# Stepwise replacements in an antibody Fv against a PepSY domain-containing protein

The target was a PepSY domain-containing protein from *Geodermatophilus pulveris*.

Target sequence: MQVGRDHALRIAREDALTAYRDLDAYDVTCEMQGEGWKIDYTPKDQRARGGGPHYVISGDSGDIVSKRYEQ

Starting Fv, numbered sequentially along VH and along VL: VH: QVQLQQSGAELVKPGASVKLSCTPSGFTYPIYQVQWVKQRPEQGLEWIGRIYLGIGFIKYDPKFQGKATITADTSSNTAYLQLSSLTSEDTAVYYCASKLSPLSQSIGFEYWGQGTTVTVSS VL: DIEMTQSPSSLGVSVGEKVTMSCKSSQNLLLKFNGKNALAWYQQKPGQSPKLLIYWASKRYSGVPDRFTGTGSGTDFTLTISSVKAEDLAVYYCQQVRPVPKTFGAGTKLELK

Folding the sequences together gives this model.
Amino acid sequence: MQVGRDHALRIAREDALTAYRDLDAYDVTCEMQGEGWKIDYTPKDQRARGGGPHYVISGDSGDIVSKRYEQ
Amino acid sequence: QVQLQQSGAELVKPGASVKLSCTPSGFTYPIYQVQWVKQRPEQGLEWIGRIYLGIGFIKYDPKFQGKATITADTSSNTAYLQLSSLTSEDTAVYYCASKLSPLSQSIGFEYWGQGTTVTVSS
Amino acid sequence: DIEMTQSPSSLGVSVGEKVTMSCKSSQNLLLKFNGKNALAWYQQKPGQSPKLLIYWASKRYSGVPDRFTGTGSGTDFTLTISSVKAEDLAVYYCQQVRPVPKTFGAGTKLELK
């Protein structure tokens, strides 16, 4: 695996900042799933009207291979 | 509109160094990564390495480590490729390429610069 | 490193013919987490930069005509042009994008007779 957990989280954060103003409003999880880091931002406030961003980042290449915004 | 602008052609002597630049223009979103690709005359494409501009995360093909140094200036959104200890084998066109659309989820290189020709001659 | 082998190295065709070219990888490119192959195809016309044609082995990039079809899975991939046009004269490259280094094949040159 050529891309570690910390690098995957940094890649996801840089992308998320293009669409989300306040990432501190979210809890973040990062789990290896197959060849990819699955990263999910979940609102800390359960009453929030939307979700955070979701990513799969290749542990092999570091590419964002899947993402979904919930804004 | 969207363009990757590369620096001009270089004619250099063996043993010298050269620094090539790649500057995006016309983009509505920040670019994430710049890829560098070598193409020798009448030969195929070789991936050199990649940089994530915002975080400075760099990966090289091992055969270019020591030959190539990739850097960036985030204030100008410019990526650089420096080639050291030049030999005739470094004579090539060097492309920058980018994956700029976060919504496309493409795994390919969507945008390419025009290429910079480096000629190493004694 | 993953080696990418393209065949044939060159191919002479007439306008309107169907063309098939092969790309083989030394390692499996099928990703378990999404079931897609980490493979791209590019077209490079003389004097021009490469252009993305196909990604995920079979998905056409925006603006690519439907006469271009990518197929295959795992280690064996094919690019097909259903009816060649004069503007299709180019070198076609496959590229694996599973691990770094993101290696290219040596290319297949398409020439008109």

Nothing here was measured experimentally; all structures and binding effects were computational predictions.

## Step 1: VH p.Phe57Ile

Isoleucine replaced VH Phe57, a CDR-H2 residue that lay against target Val3, His7 and Ile11. The predicted verdict was an impaired binder, so the starting design remained the parent.

Isoleucine kept target His7 and reached Arg10, but lost Val3 and Ile11. The broad aromatic ring probably covered this partly hydrophobic patch better than a smaller, branched side chain could.

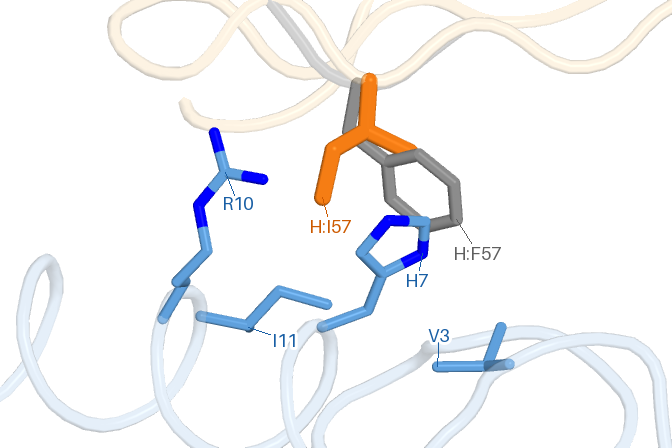
VH p.Phe57Ile beside target Val3, His7, Arg10 and Ile11, with the old side chain gray, the new one orange and target residues blue. Only one of the repeated predictions is pictured each time, with dashes for its possible hydrogen bonds; the description keeps to bonds found in a majority of the models.

## Step 2: VL p.Pro99Val

In CDR-L3, valine replaced VL Pro99, which only grazed target Gln2 and Asp60. With valine in place, the Fv was expected to bind better, and it became the parent.

Valine rested against target Asp60, although VL Arg98 stopped packing there and both VL Arg98 and VL Phe33 lost packing with target Glu35. Removing the proline ring may have let the loop settle more comfortably.

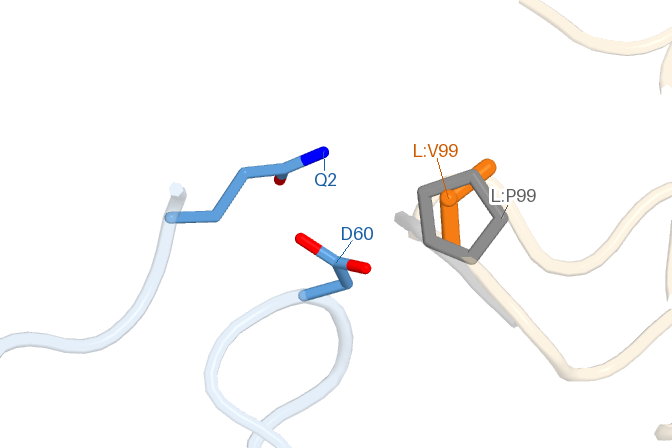
VL p.Pro99Val with target Gln2 and Asp60.

## Step 3: VL p.Trp56Tyr

VL Trp56 in CDR-L2, which covered target Val65, became tyrosine. According to the prediction, this variant bound worse than the parent, and tryptophan stayed.

Tyrosine scarcely reached target Val65, and among several shifts elsewhere, the VL Phe33 backbone lost its hydrogen bond to target Glu35. The larger indole was probably a better cover for the hydrophobic valine on the target strand.

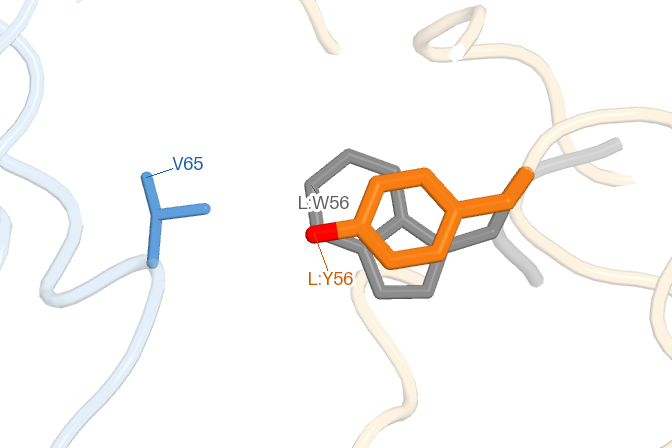
VL p.Trp56Tyr with target Val65.

## Step 4: VH p.Gln105Pro

Proline replaced VH Gln105 in CDR-H3, which hydrogen-bonded to the backbone of target Lys67. The replacement was predicted to leave binding about unchanged and was not kept.

Proline made no lasting target contact. VH Lys99 lost its hydrogen bond to the target Ile64 backbone, while it and VH Arg50 gained salt bridges to target Asp63. These gains may have offset the losses.

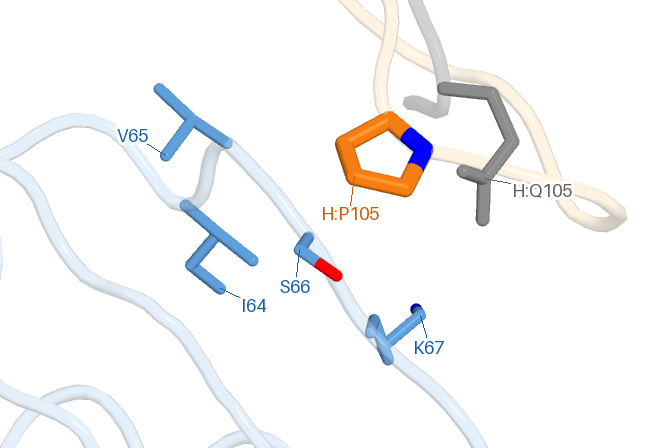
VH p.Gln105Pro with target Ile64, Val65, Ser66 and Lys67.

## Step 5: VH p.Phe57Asp

VH Phe57, which in this parent touched target His7, Arg10 and Ile11, became aspartate. The modelling suggested that this disfavored complex formation, so phenylalanine remained.

Aspartate touched and hydrogen-bonded to target His7 but gave up Arg10 and Ile11. As with isoleucine, contact with target Ile11 disappeared, and a polar bond apparently could not repay the lost nonpolar coverage.

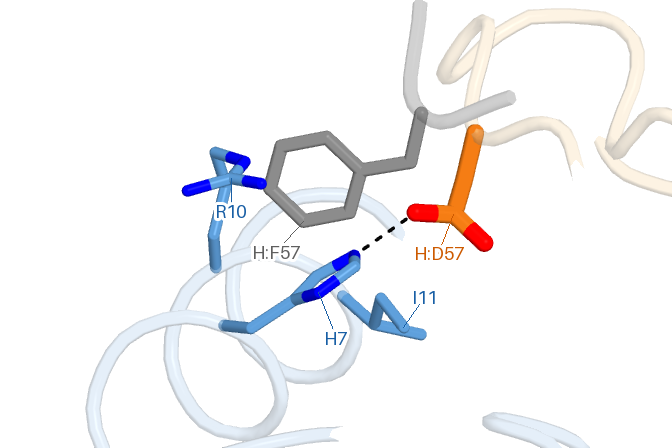
VH p.Phe57Asp with target His7, Arg10 and Ile11.

## Step 6: VL p.Val99Ile + VL p.Lys102Arg

Two CDR-L3 residues changed together: VL Val99, against target Asp60, became isoleucine, and VL Lys102, salt-bridged to target Asp63, became arginine. The computed verdict was a severely impaired binder, and neither replacement was kept.

Both contacts survived, and arginine added a hydrogen bond to the target Ser61 backbone. The contacts therefore did not explain the loss, and neither of these seemingly conservative replacements could be blamed alone.

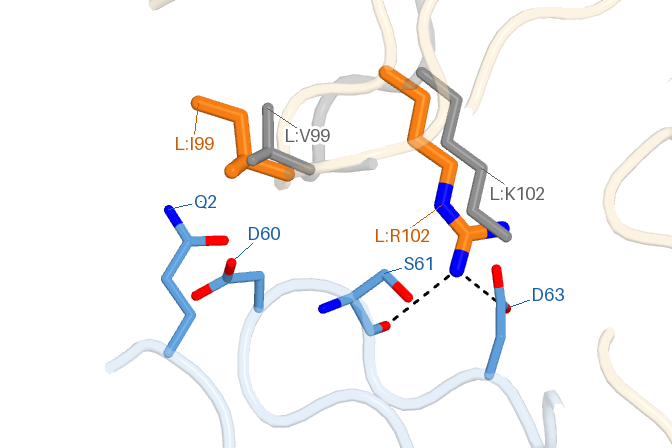
VL p.Val99Ile + VL p.Lys102Arg with target Gln2, Asp60, Ser61 and Asp63.

## Step 7: VH p.Pro102Gly + VL p.Val100Leu

Glycine replaced VH Pro102 in CDR-H3, whose backbone hydrogen-bonded to target Lys67. Leucine replaced VL Val100 in CDR-L3, which touched target Gln2 and bonded to it through its own backbone. With both in place, the Fv was expected to bind far better, and it became the parent.

Glycine only brushed the target, while leucine kept the Gln2 contacts and extended to target Ser61. VH Arg50 gained packing with target Gly62 and a salt bridge to target Asp63, which lost its hydrogen bond from VH Gln33. A closer fit around this target loop may have helped, but neither replacement was tested alone.

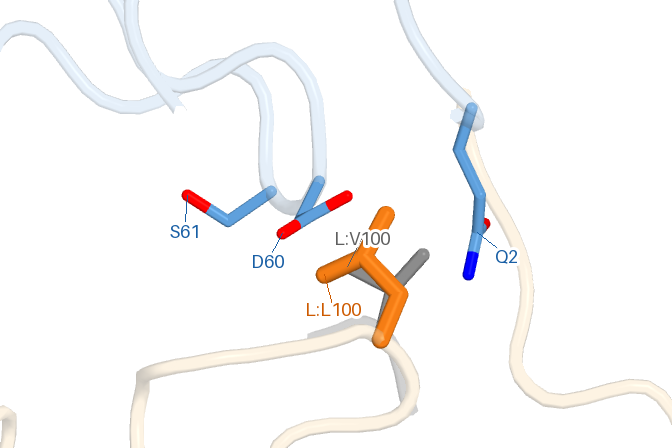
VL p.Val100Leu with target Gln2, Asp60 and Ser61.

## Step 8: VH p.Phe57Ile + VH p.Ser104Val

Isoleucine replaced VH Phe57, which lay over target Val3, His7 and Ile11, and valine replaced VH Ser104 in CDR-H3, which skimmed target Lys67. According to the prediction, the variant bound worse than the parent, and it was dropped.

Isoleucine again touched only target His7 and Arg10, valine found no stable contact, and VL Leu100 lost its backbone hydrogen bond to target Gln2. Step 1 made the missing ring the likelier cause, without excluding a contribution from valine.

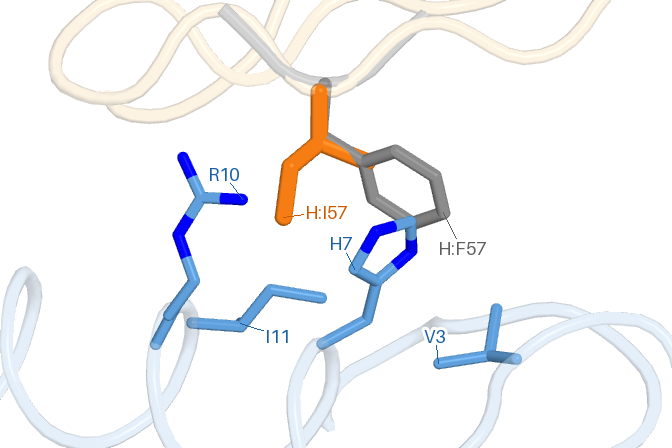
VH p.Phe57Ile with target Val3, His7, Arg10 and Ile11.

## Step 9: VH p.Ser104Phe

VH Ser104, in marginal contact with target Lys67, became phenylalanine. Binding was predicted to stay about the same, and the parent was retained.

Despite its size, the ring also only skimmed target Lys67. This position seemed to offer little target surface for a larger side chain to bury.

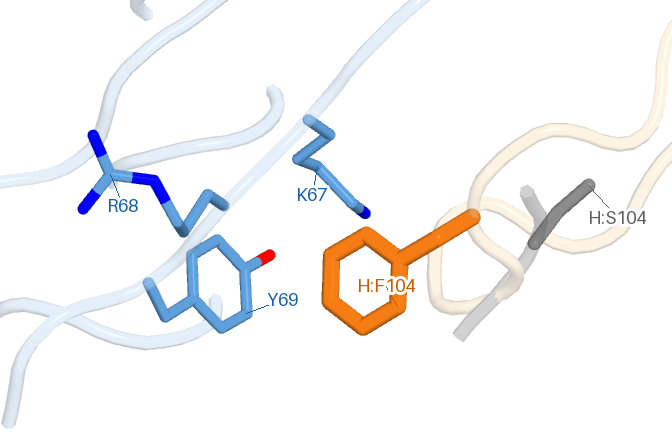
VH p.Ser104Phe with target Lys67, Arg68 and Tyr69.

## Step 10: VL p.Leu100Glu

Glutamate replaced VL Leu100, which nestled against target Gln2 and Ser61 and made a backbone hydrogen bond to Gln2. In the model this strongly disfavored complex formation, so leucine stayed.

Glutamate kept only target Ser61, and VH Arg50 lost its hold on target Ser61, Gly62 and Asp63. A negative charge was probably unwelcome beside a target loop already carrying Asp60 and Asp63.

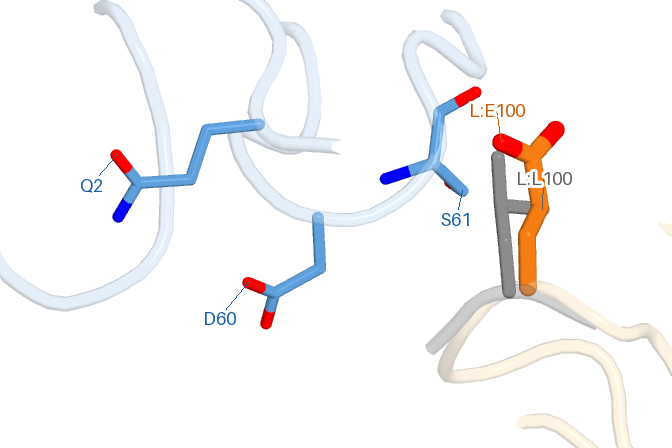
VL p.Leu100Glu with target Gln2, Asp60 and Ser61.

## Step 11: VH p.Ser104Thr

Threonine replaced VH Ser104, which hardly reached target Lys67. The predicted verdict was a roughly equivalent binder, and serine remained.

Threonine made no persistent contact. Together with the phenylalanine result, this suggested that the side chain here contributed little to the interface.

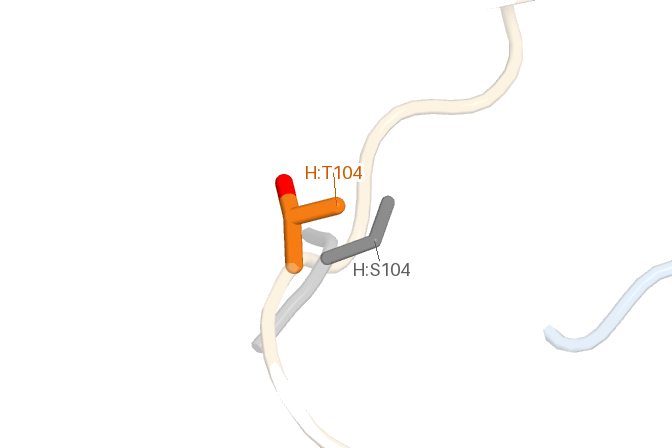
VH p.Ser104Thr, with no target residue close enough to be drawn.

## Step 12: VH p.Tyr32Leu

In CDR-H1, VH Tyr32, which by then leaned on target Ile64, became leucine. With this replacement, the Fv was expected to bind better, and it became the parent.

Leucine instead lay against Asp15 and Thr18 on the target helix. VH Tyr52 lost packing with target Gly62, as did VH Ile55 with target Ile11. The smaller aliphatic side chain may have fitted the helix well enough to outweigh those losses.

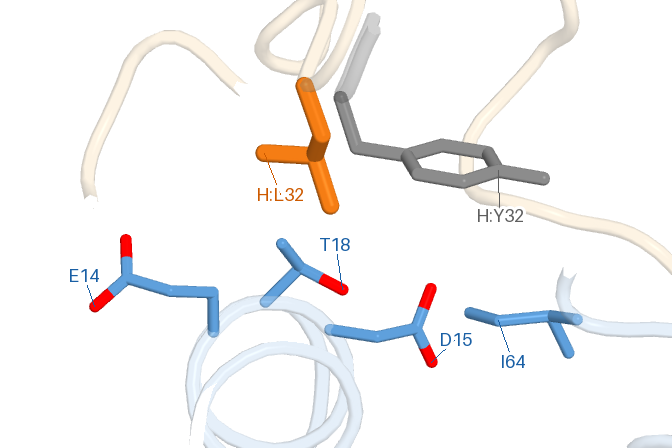
VH p.Tyr32Leu with target Glu14, Asp15, Thr18 and Ile64.

## Step 13: VH p.Arg50Leu

Leucine replaced VH Arg50 in CDR-H2, which hydrogen-bonded to the target Ser61 backbone, lay against Gly62 and formed a salt bridge with Asp63. According to the prediction, the variant bound far worse than the parent, so arginine stayed.

Leucine made no lasting contact, and VH Ile55 lost contacts with target Arg10 and Glu14. VH Gln33 regained a hydrogen bond to target Asp63, apparently without making up the difference. Arginine's reach, positive charge and hydrogen-bond donors probably suited this acidic loop, and leucine offered none of them.

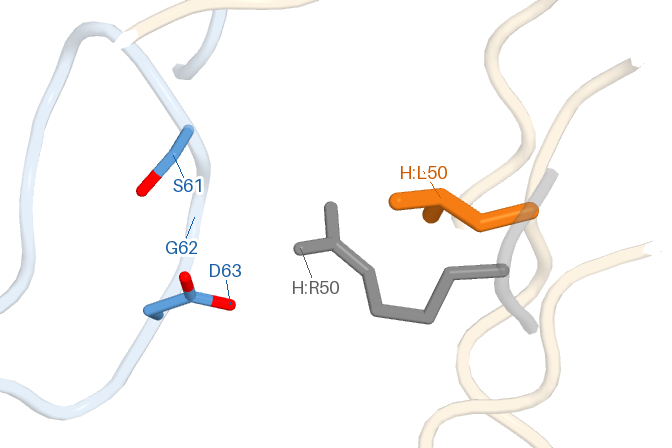
VH p.Arg50Leu with target Ser61, Gly62 and Asp63.

## Step 14: VL p.Leu30Tyr

VL Leu30 in CDR-L1, only lightly touching target Glu35, became tyrosine. This was predicted to leave binding essentially unchanged and was not carried forward.

Tyrosine stayed just as peripheral, which probably explained the tolerance. New contacts elsewhere, from VH Ile55 to target Ile11 and VH Ser101 to target Asp15, brought no evident benefit.

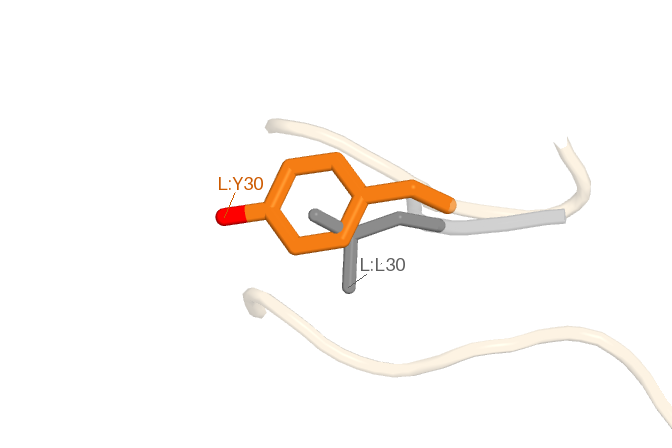
VL p.Leu30Tyr, with no target residue near enough to be drawn.

## Step 15: VH p.Tyr52Phe + VL p.Leu100Arg

Phenylalanine replaced VH Tyr52 in CDR-H2, which touched target Ile11 and hydrogen-bonded to the Gly62 backbone. Arginine replaced VL Leu100, which contacted target Gln2 and Ser61. The pair was predicted to strongly disfavor complex formation and was dropped.

The Fv could not be placed reliably on the target, so no new contacts could be read. Losing the tyrosine hydroxyl or accommodating a long, charged arginine could each have mattered, but their effects were not separated.

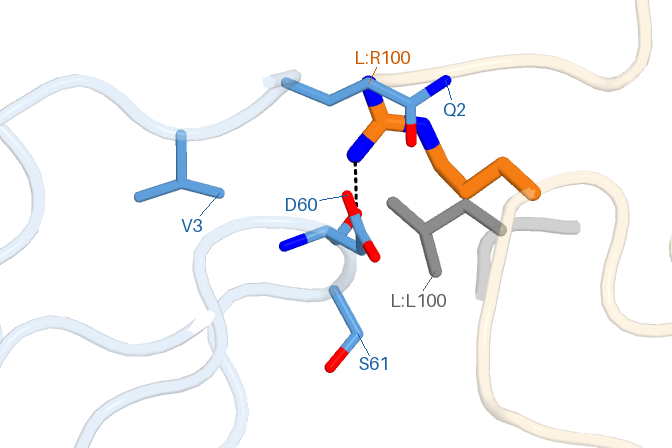
VL p.Leu100Arg with target Gln2, Val3, Asp60 and Ser61.

## Step 16: VH p.Gly102Glu

VH Gly102, which brushed target Asp15 and Lys67, became glutamate. The computed verdict was a roughly equivalent binder, so glycine remained.

Glutamate lay against target Tyr69, and its backbone hydrogen-bonded to target Lys67, but no salt bridge appeared. The cost of ordering and partly desolvating a charged side chain may have cancelled these gains.

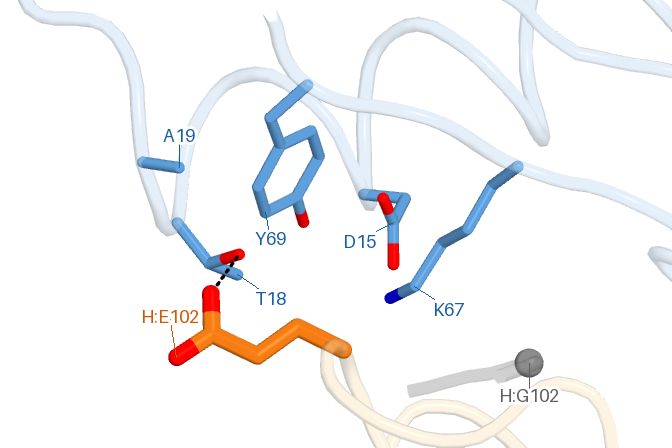
VH p.Gly102Glu, with the old binder laid onto the new pose, beside target Asp15, Thr18, Ala19, Lys67 and Tyr69.

## Step 17: VL p.Lys32Ser

Serine replaced VL Lys32 in CDR-L1, which lay against target Glu35 and hydrogen-bonded to it through its own backbone. With serine in place, the Fv was expected to bind about the same, and the parent was retained.

Serine kept the backbone bond and exchanged the packing for a side-chain hydrogen bond to target Glu35. Lysine had formed no salt bridge there, so its charge was probably dispensable.

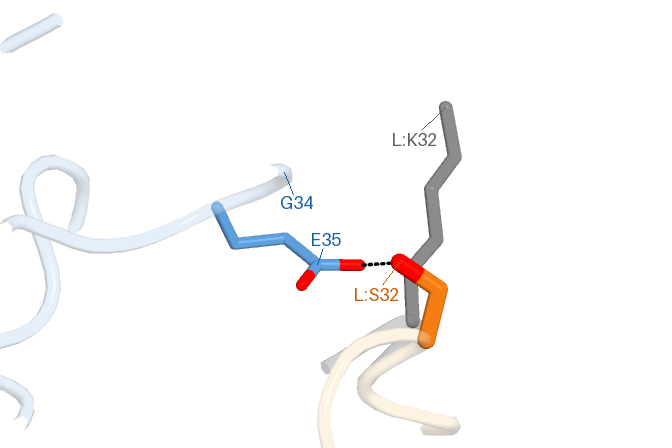
VL p.Lys32Ser with target Gly34 and Glu35.

## The resulting design

The best design was the parent from step 12, carrying VH p.Tyr32Leu + VH p.Pro102Gly + VL p.Pro99Val + VL p.Val100Leu. It was predicted to bind far better than the starting Fv, and its interface was modelled with confidence.

Final sequence: VH: QVQLQQSGAELVKPGASVKLSCTPSGFTYPILQVQWVKQRPEQGLEWIGRIYLGIGFIKYDPKFQGKATITADTSSNTAYLQLSSLTSEDTAVYYCASKLSGLSQSIGFEYWGQGTTVTVSS VL: DIEMTQSPSSLGVSVGEKVTMSCKSSQNLLLKFNGKNALAWYQQKPGQSPKLLIYWASKRYSGVPDRFTGTGSGTDFTLTISSVKAEDLAVYYCQQVRVLPKTFGAGTKLELK

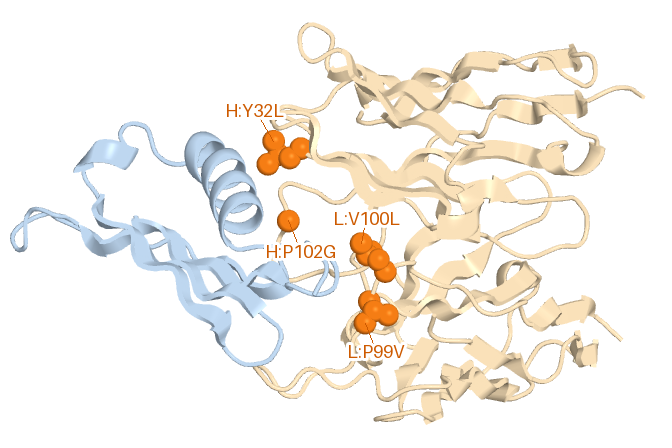
The whole final complex, with the target pale blue, the binder pale orange and side chains that differ from the start as orange spheres.

## What this target wanted from a binder

The predictions favored positive charge and close packing around the acidic target loop from Asp60 to Asp63. VH Arg50 and VL Lys102 paired with target Asp63, while VH Tyr52 hydrogen-bonded to the loop's backbone. Beside them, moderate-sized nonpolar residues were favored: valine at VL 99, and leucine at VL 100, which arrived together with glycine at VH 102.

On the target helix, the predictions favored an aromatic ring at VH 57, over target His7 and Ile11, and leucine at VH 32, against target Asp15 and Thr18. Over target Val65, they favored tryptophan at VL 56.

They argued against removing VH Arg50, putting an acid at VL 100 or VH 57, and shrinking the aromatic residues at VH 57 or VL 56. The pairs VL p.Val99Ile + VL p.Lys102Arg and VH p.Tyr52Phe + VL p.Leu100Arg were also strongly disfavored. The single replacements tried at VH 102, 104 and 105 and at VL 30 and 32 made little predicted difference, even when they added contacts.